# Side-chain changes in a minibinder against an archaeal heavy-metal-associated domain

A glycine near the end of a helix marks the site studied here on an archaeal heavy-metal-associated domain-containing protein. Having no side chain, it leaves the target's backbone open to close approach by a 94-residue minibinder. All structures and binding outcomes below are predictions, with no measured affinities behind them.

Target sequence: MEHRLSITGMTCGGCSGRVTRVLESTTGVNSVVVELNPGSAVINTSDEVTTAQLIEVVEGTGFAVISQ

Starting binder sequence: PDKWEKLEEVLKKFVGPEMAKLMVDAMKQFLGEQPYSPEEKVENMKVWGVNLVKIAKRNGVEVTEELLREAAELFVEAFGVGDPEELFEAMKAA

Modelled complex:
């Protein structure tokens, strides 16, 4: 299942590294691609993982999520 | 208990123990990434404070002014920068 999040506040590579590491460690997450300008994450997961769970994980890492 | 343990304990009142630990670990990583300015630290601390309230509300946790003030004070103590009243107002508005 593919999830796409819009993330604000990622201004450097260190910031994206923190998001990537935490998402990759999340149960059911298979792959993560984080991009800057604009800040976004494309996350592939098993079917039981919800977008809401991923939003909370990203928010826990210190960024705001503008999810559609 | 040290300042990070105190903060983690109050965070558990807003979110579960797993998310509280995730947040504290992430805050420590942030502070170790580079020598951010005091202003940058305050800006990021506010994002965590706002996010904490958003998560709590989505999960049906009651967020009282007393709890917000306690959290704001412990955030500022842990980060070593900022104004608890300013953070409290940002969290209250979330």
């Amino acid at each position: 299942m593919e999830h796409r999040l819009s993330i604000t506040g990622m201004t450097c590579g260190g910031c994206s590294g923190r998001v990537t590491r935490v998402l990759e460690s999340t149960t059911g997450v298979n792959s993560v691609v984080v991009e800057l300008n604009p800040g976004s994450a494309v996350i592939n997961t098993s079917d039981e993982v919800t977008t809401a769970q991923l939003i909370e994980v990203v928010e826990g890492t210190g960024f705001a999520v503008i999810s559609q | 208990p040290d300042k990070w343990e105190k903060l983690e304990e109050v965070l558990k009142k807003f979110v579960g123990p797993e998310m509280a630990k995730l947040m504290v670990d992430a805050m420590k990583q942030f502070l170790g990434e580079q020598p951010y300015s005091p202003e940058e630290k305050v800006e990021n601390m506010k994002v965590w404070g706002v996010n904490l309230v958003k998560i709590a509300k989505r999960n049906g946790v009651e967020v009282t002014e007393e709890l917000l003030r306690e959290a704001a004070e412990l955030f500022v103590e842990a980060f070593g920068v900022g104004d608890p009243e300013e953070l409290f107002e940002a969290m209250k508005a979330a």

This glycine, G60, lies in a target stretch that runs from the acidic E56 and E59 through T61 into a loop at G62 and F63. Another target helix presents R18, R21 and V22. In the starting design, binder helix 2 reaches across both target helices, while helix 3 follows the stretch from E56 to F63. Each round makes one mutation in the best design so far and is judged against that design.

Round 1. V47T, in binder helix 3, leaves the ranking about the same. Valine rests against target F63, and threonine, which has a similar branched shape, does too. Trading a methyl group for a hydroxyl appears to matter little here, and the starting design is retained.

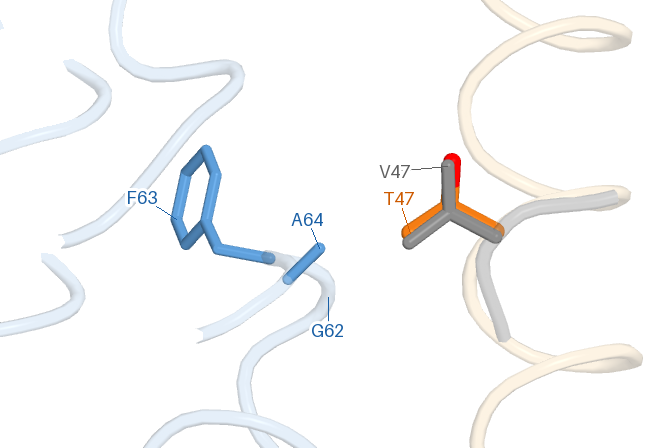
V47T is shown with target G62, F63 and A64, with the old side chain in gray, the new one in orange and target residues in blue. Dashes in these pictures mark polar contacts in a single prediction; the text follows the consensus of the predictions, so the two can differ.

Round 2. N51R, also in helix 3, is predicted to destabilize the complex greatly. Asparagine lies against target E59 and hydrogen-bonds to the backbone of E59 and F63, whereas the arginine variant cannot be placed reliably on the target. Although its charge complements E59, arginine is probably too long for a position so close to the target backbone. N51 stays.

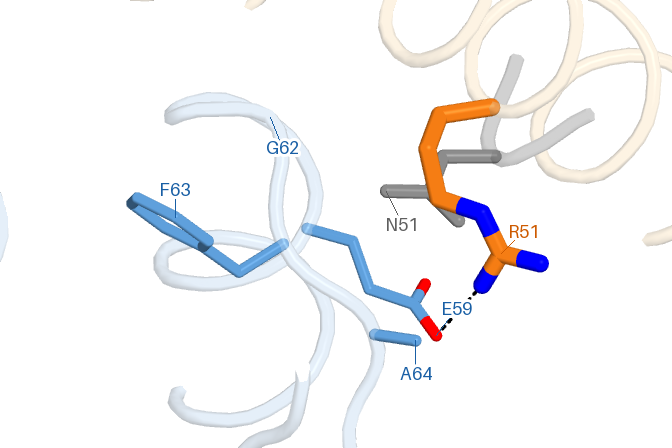
N51R is shown beside target E59, G62, F63 and A64.

Round 3. N51G ranks lower than the starting design. Glycine has no amide side chain with which to bond to the backbone of target E59 and F63, and it makes no lasting contact. Its flexibility may also weaken helix 3. The mutation is dropped.

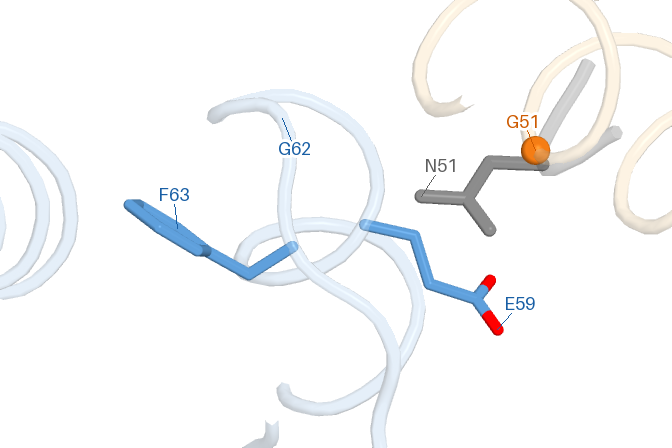
N51G appears with target E59, G62 and F63.

Round 4. With M19Q, in helix 2, predicted affinity decreases sharply. Methionine packs against target E56, but the glutamine variant has no dependable binding arrangement from which to read new contacts. The side chains are of similar length, so the loss of nonpolar character is a plausible cause. M19 is kept.

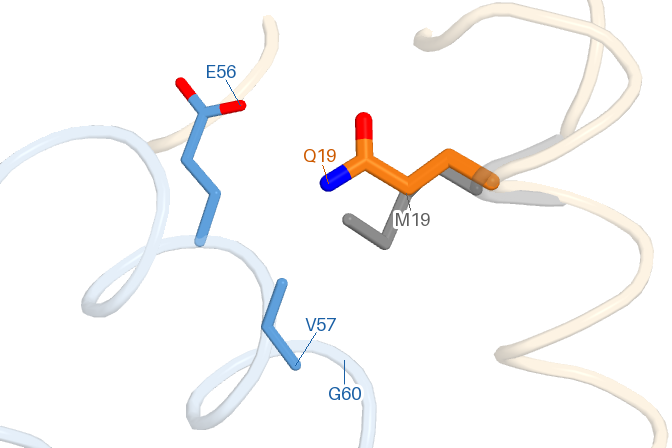
M19Q, laid onto the earlier design's pose, is shown with target E56, V57 and G60.

Round 5. N51K underperforms by a wide margin in silico and is discarded. In place of asparagine's defined bonds to the backbone of target E59 and F63, the model leaves the binder's placement uncertain. Lysine, like arginine, is long and positively charged, which again suggests that a charge match with E59 cannot replace a compact amide.

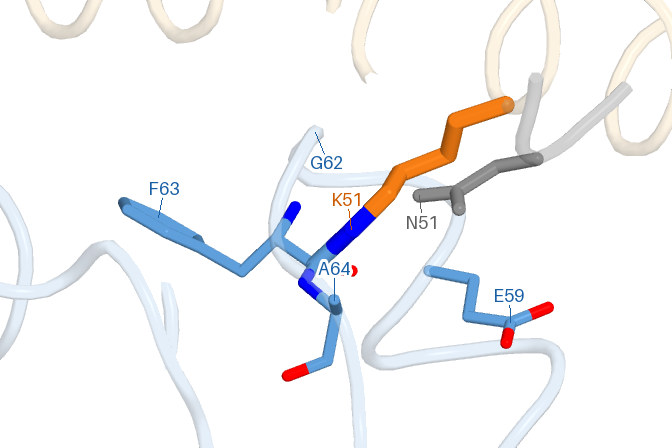
N51K is drawn with target E59, G62, F63 and A64.

Round 6. Q29E, in helix 2, is predicted to stabilize the complex. Glutamate preserves glutamine's packing against target R18 and adds a salt bridge to R21. The side chain hardly changes shape, so the benefit most likely comes from placing a negative charge beside these arginines. This variant becomes the best design so far.

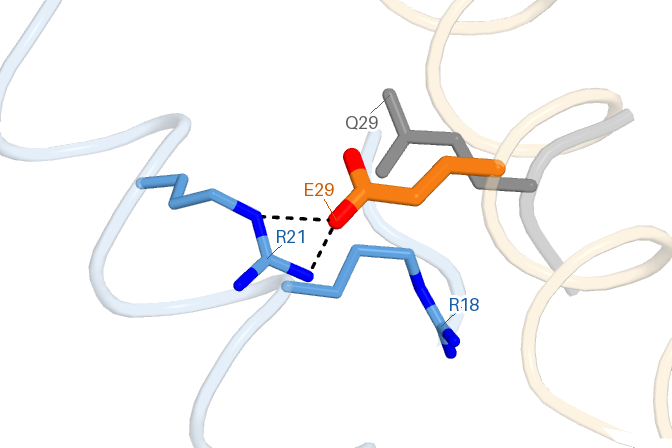
Q29E is shown beside target R18 and R21.

Round 7. F30W, at the next position in helix 2, is far inferior by the score. Phenylalanine lies against target R18, which tryptophan only grazes. Helix 3 is affected too: binder V47 loses contact with target G62, and binder W48 packs against G60 but no longer hydrogen-bonds to its backbone. The larger ring may shift how the whole binder sits. F30 is retained.

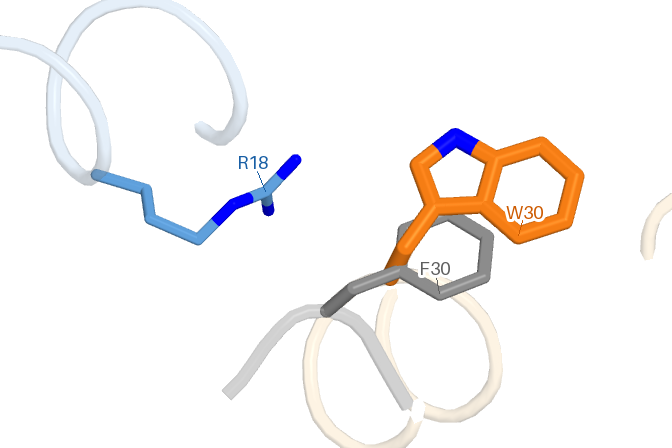
F30W appears with target R18.

Round 8. Predicted affinity decreases with M23T, in helix 2. Methionine covers target G60, while the shorter threonine scarcely reaches it. Because glycine offers no side chain, the binder presumably has to supply all the length needed to close this gap. M23 stays.

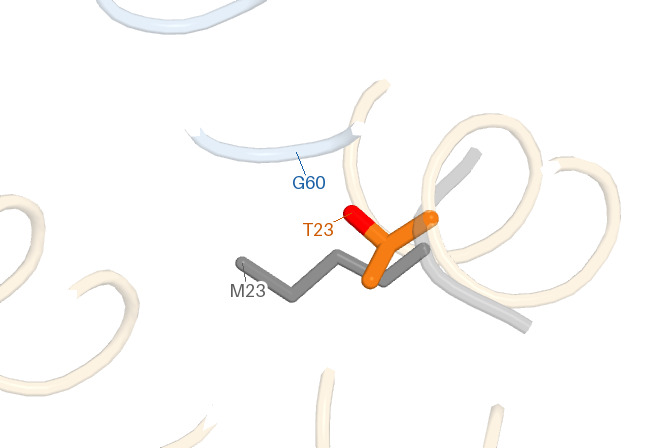
M23T is drawn with target G60.

Round 9. E29Y ranks lower than the best design so far. Tyrosine lies against both target R18 and R21, but it cannot form glutamate's salt bridge to R21. Aromatic rings often pair well with arginine, yet here the opposite charge seems to be worth more. E29 is kept.

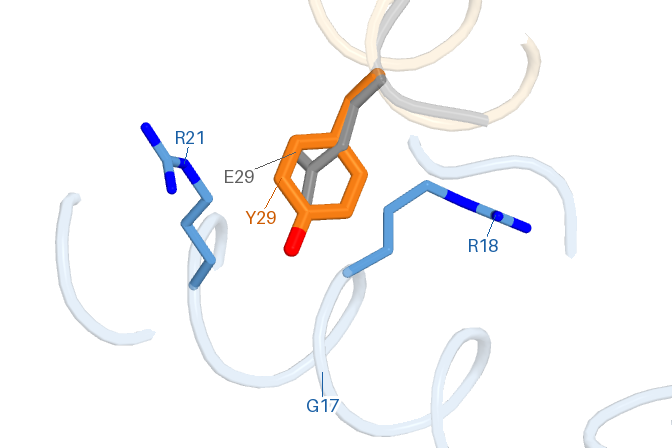
E29Y is shown with target G17, R18 and R21.

Round 10. W48Y, in helix 3, underperforms in silico and is not adopted. Both rings pack against target T61 and G62, but tryptophan hydrogen-bonds to the backbone of G60 and tyrosine to that of T61. Binder F30 also loses its contact with target R18. A phenol holds its donor in a different place from an indole, so the substitute bond may come at the cost of a poorer overall fit.

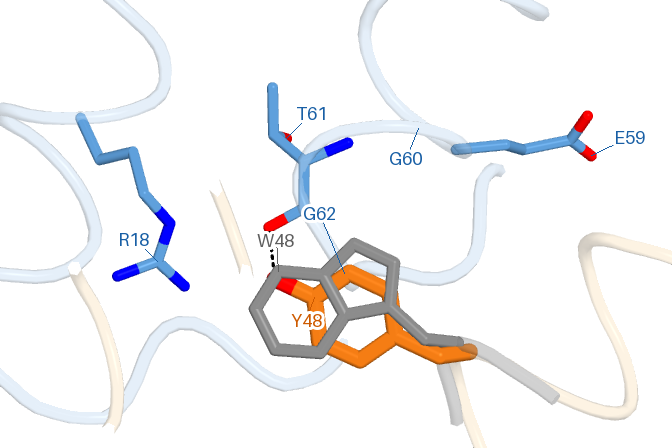
W48Y appears with target R18, E59, G60, T61 and G62.

Round 11. M23A is predicted to destabilize the complex and is set aside. Methionine's contact with target G60 all but disappears, as it does with threonine. Alanine favors helices, so lost reach is a likelier explanation than damage to helix 2.

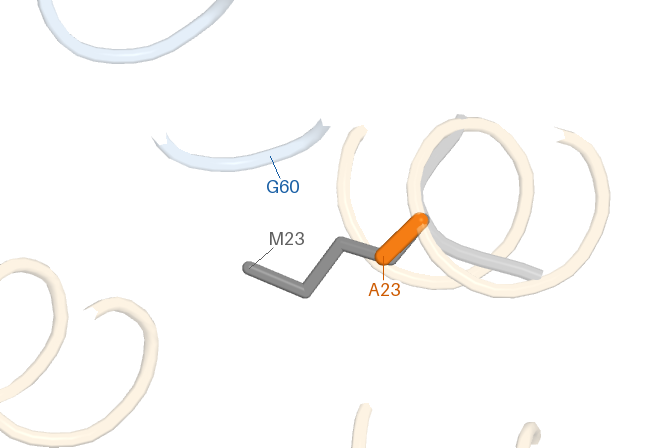
M23A is shown beside target G60.

Round 12. M23L is inferior by the score. Leucine does maintain the packing against target G60, but binder A26 loses its contact with T61. Together, the replacements at position 23 suggest that touching G60 is not enough, and that methionine's long, unbranched chain fits in a way that shorter or branched ones do not. M23 remains.

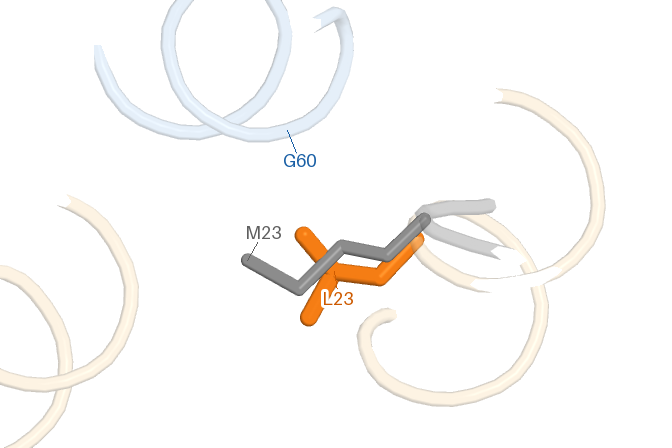
M23L is drawn with target G60.

Round 13. N51K, now made in the design carrying E29, ranks far lower. Once more, asparagine's bonds to the backbone of target E59 and F63 give way to a complex with no trustworthy arrangement. The added salt bridge on helix 2 evidently does not compensate, and N51 is kept.

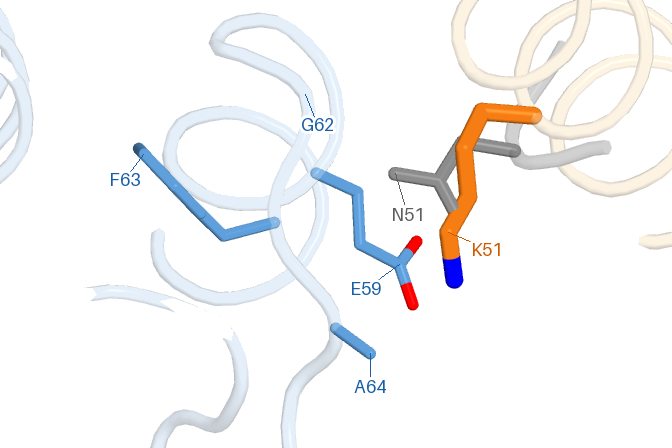
N51K appears beside target E59, G62, F63 and A64.

Round 14. With N59H, in binder helix 3, predicted affinity increases. Histidine keeps asparagine's hydrogen bond to target E56 and also packs against that residue. Binder R58 gains a salt bridge to E56, while binder I55 loses contact with target E59. Fuller engagement of E56 plausibly outweighs that loss. H59 joins E29 in the best design so far.

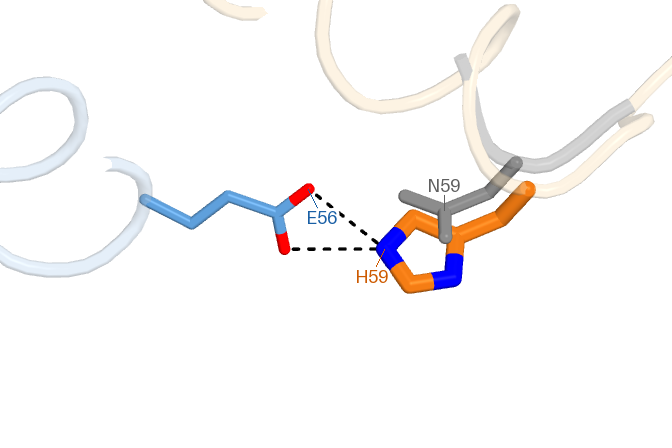
N59H is shown with target E56.

Round 15. A26N, in helix 2, outperforms the best design so far in silico. Asparagine retains alanine's contact with target T61 and adds a hydrogen bond to R18, so it spans both target helices. Binder F30 no longer packs against R18, nor binder E33 against target G14. An amide oxygen is a good acceptor for arginine, and the new bond appears to repay these losses. N26 is carried forward with E29 and H59.

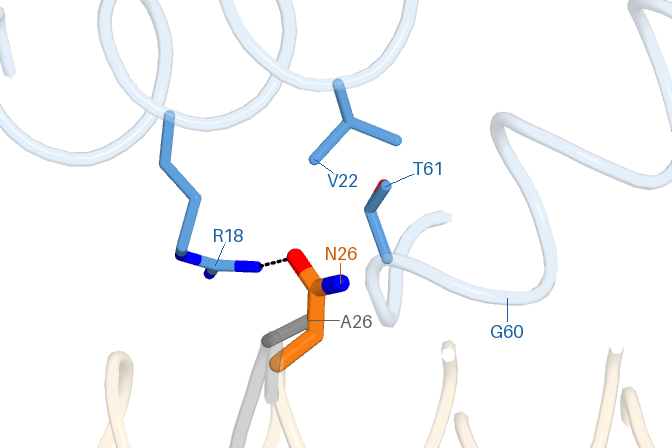
A26N is drawn with target R18, V22, G60 and T61.

Round 16. Y36F, in a binder loop, leaves predicted affinity essentially unchanged. Tyrosine only brushes target C12, and phenylalanine has no consistent contact with the target. The hydroxyl seems to contribute little at this edge of the interface, and Y36 stays.

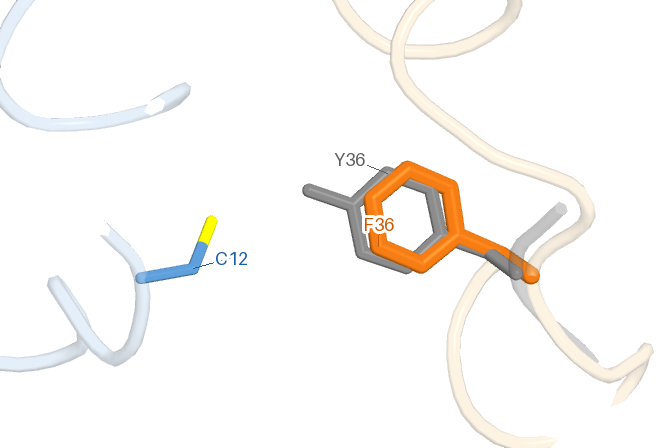
Y36F appears with target C12.

Round 17. N26Y ranks lower and is not kept. Tyrosine packs against target R18, V22 and T61, and contacts return between binder F30 and target R18 and between binder V47 and target G62. However, asparagine's hydrogen bond to R18 is gone. Broader packing apparently does not make up for that polar interaction.

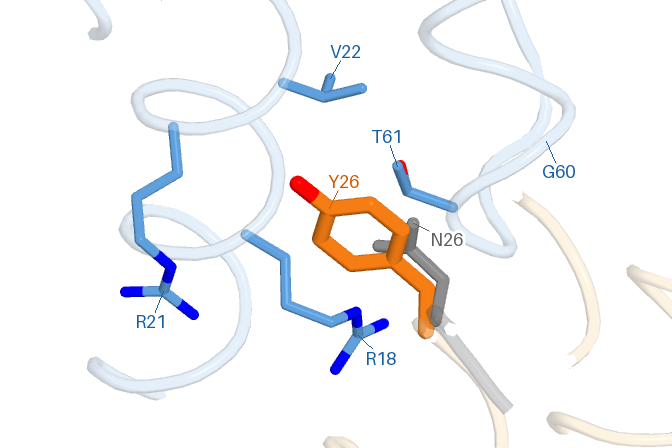
N26Y is shown with target R18, R21, V22, G60 and T61.

The best design overall comes from round 15 and carries A26N, Q29E and N59H. It ranks far higher than the starting design, and its interface is predicted with confidence.

Final binder sequence: PDKWEKLEEVLKKFVGPEMAKLMVDNMKEFLGEQPYSPEEKVENMKVWGVNLVKIAKRHGVEVTEELLREAAELFVEAFGVGDPEELFEAMKAA

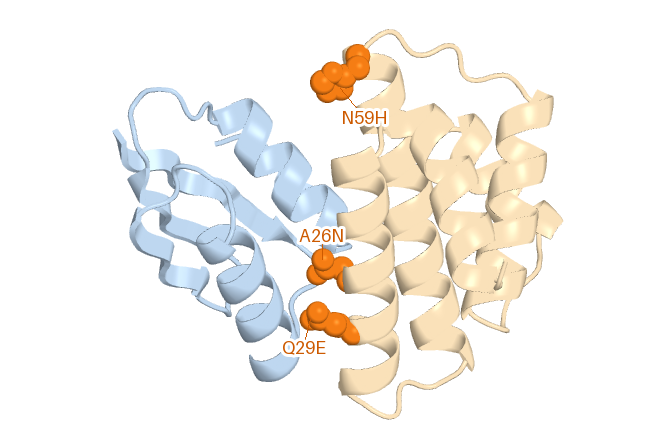
The final complex is shown with the target in pale blue, the binder in pale orange and the side chains that differ from the start as orange spheres.

At the center of this site, the predictions favor side chains that fit closely to the target's exposed backbone from E59 to F63. Binder position 51 calls for the short amide of asparagine, which bonds to the backbone of E59 and F63. Position 48 prefers tryptophan, which bonds to the backbone of G60 and covers T61 and G62. Long, flexible, nonpolar methionine is favored at position 23, over target G60, and at position 19, against target E56, although glutamine is the only alternative tried there.

On the charged flanks, the predictions favor polar residues that keep an existing contact and add another. Target R18 and R21 are best met by a hydrogen-bond acceptor at binder position 26 and a carboxylate at 29, alongside the salt bridge from binder E33 to R18. On the acidic side, binder H59 both bonds to and packs against target E56, while binder R58 pairs with E56 and E59. E33 and R58 are never mutated, so their value is inferred from contacts alone. Binder positions 36 and 47 tolerate the conservative changes tried.

The predictions disfavor long cationic residues or glycine at binder position 51, shorter or branched residues at 23, glutamine at 19, tryptophan at 30, and tyrosine at 26, 29 or 48. In these models, a larger side chain that touches more of the target is no substitute for a well-placed hydrogen bond or salt bridge.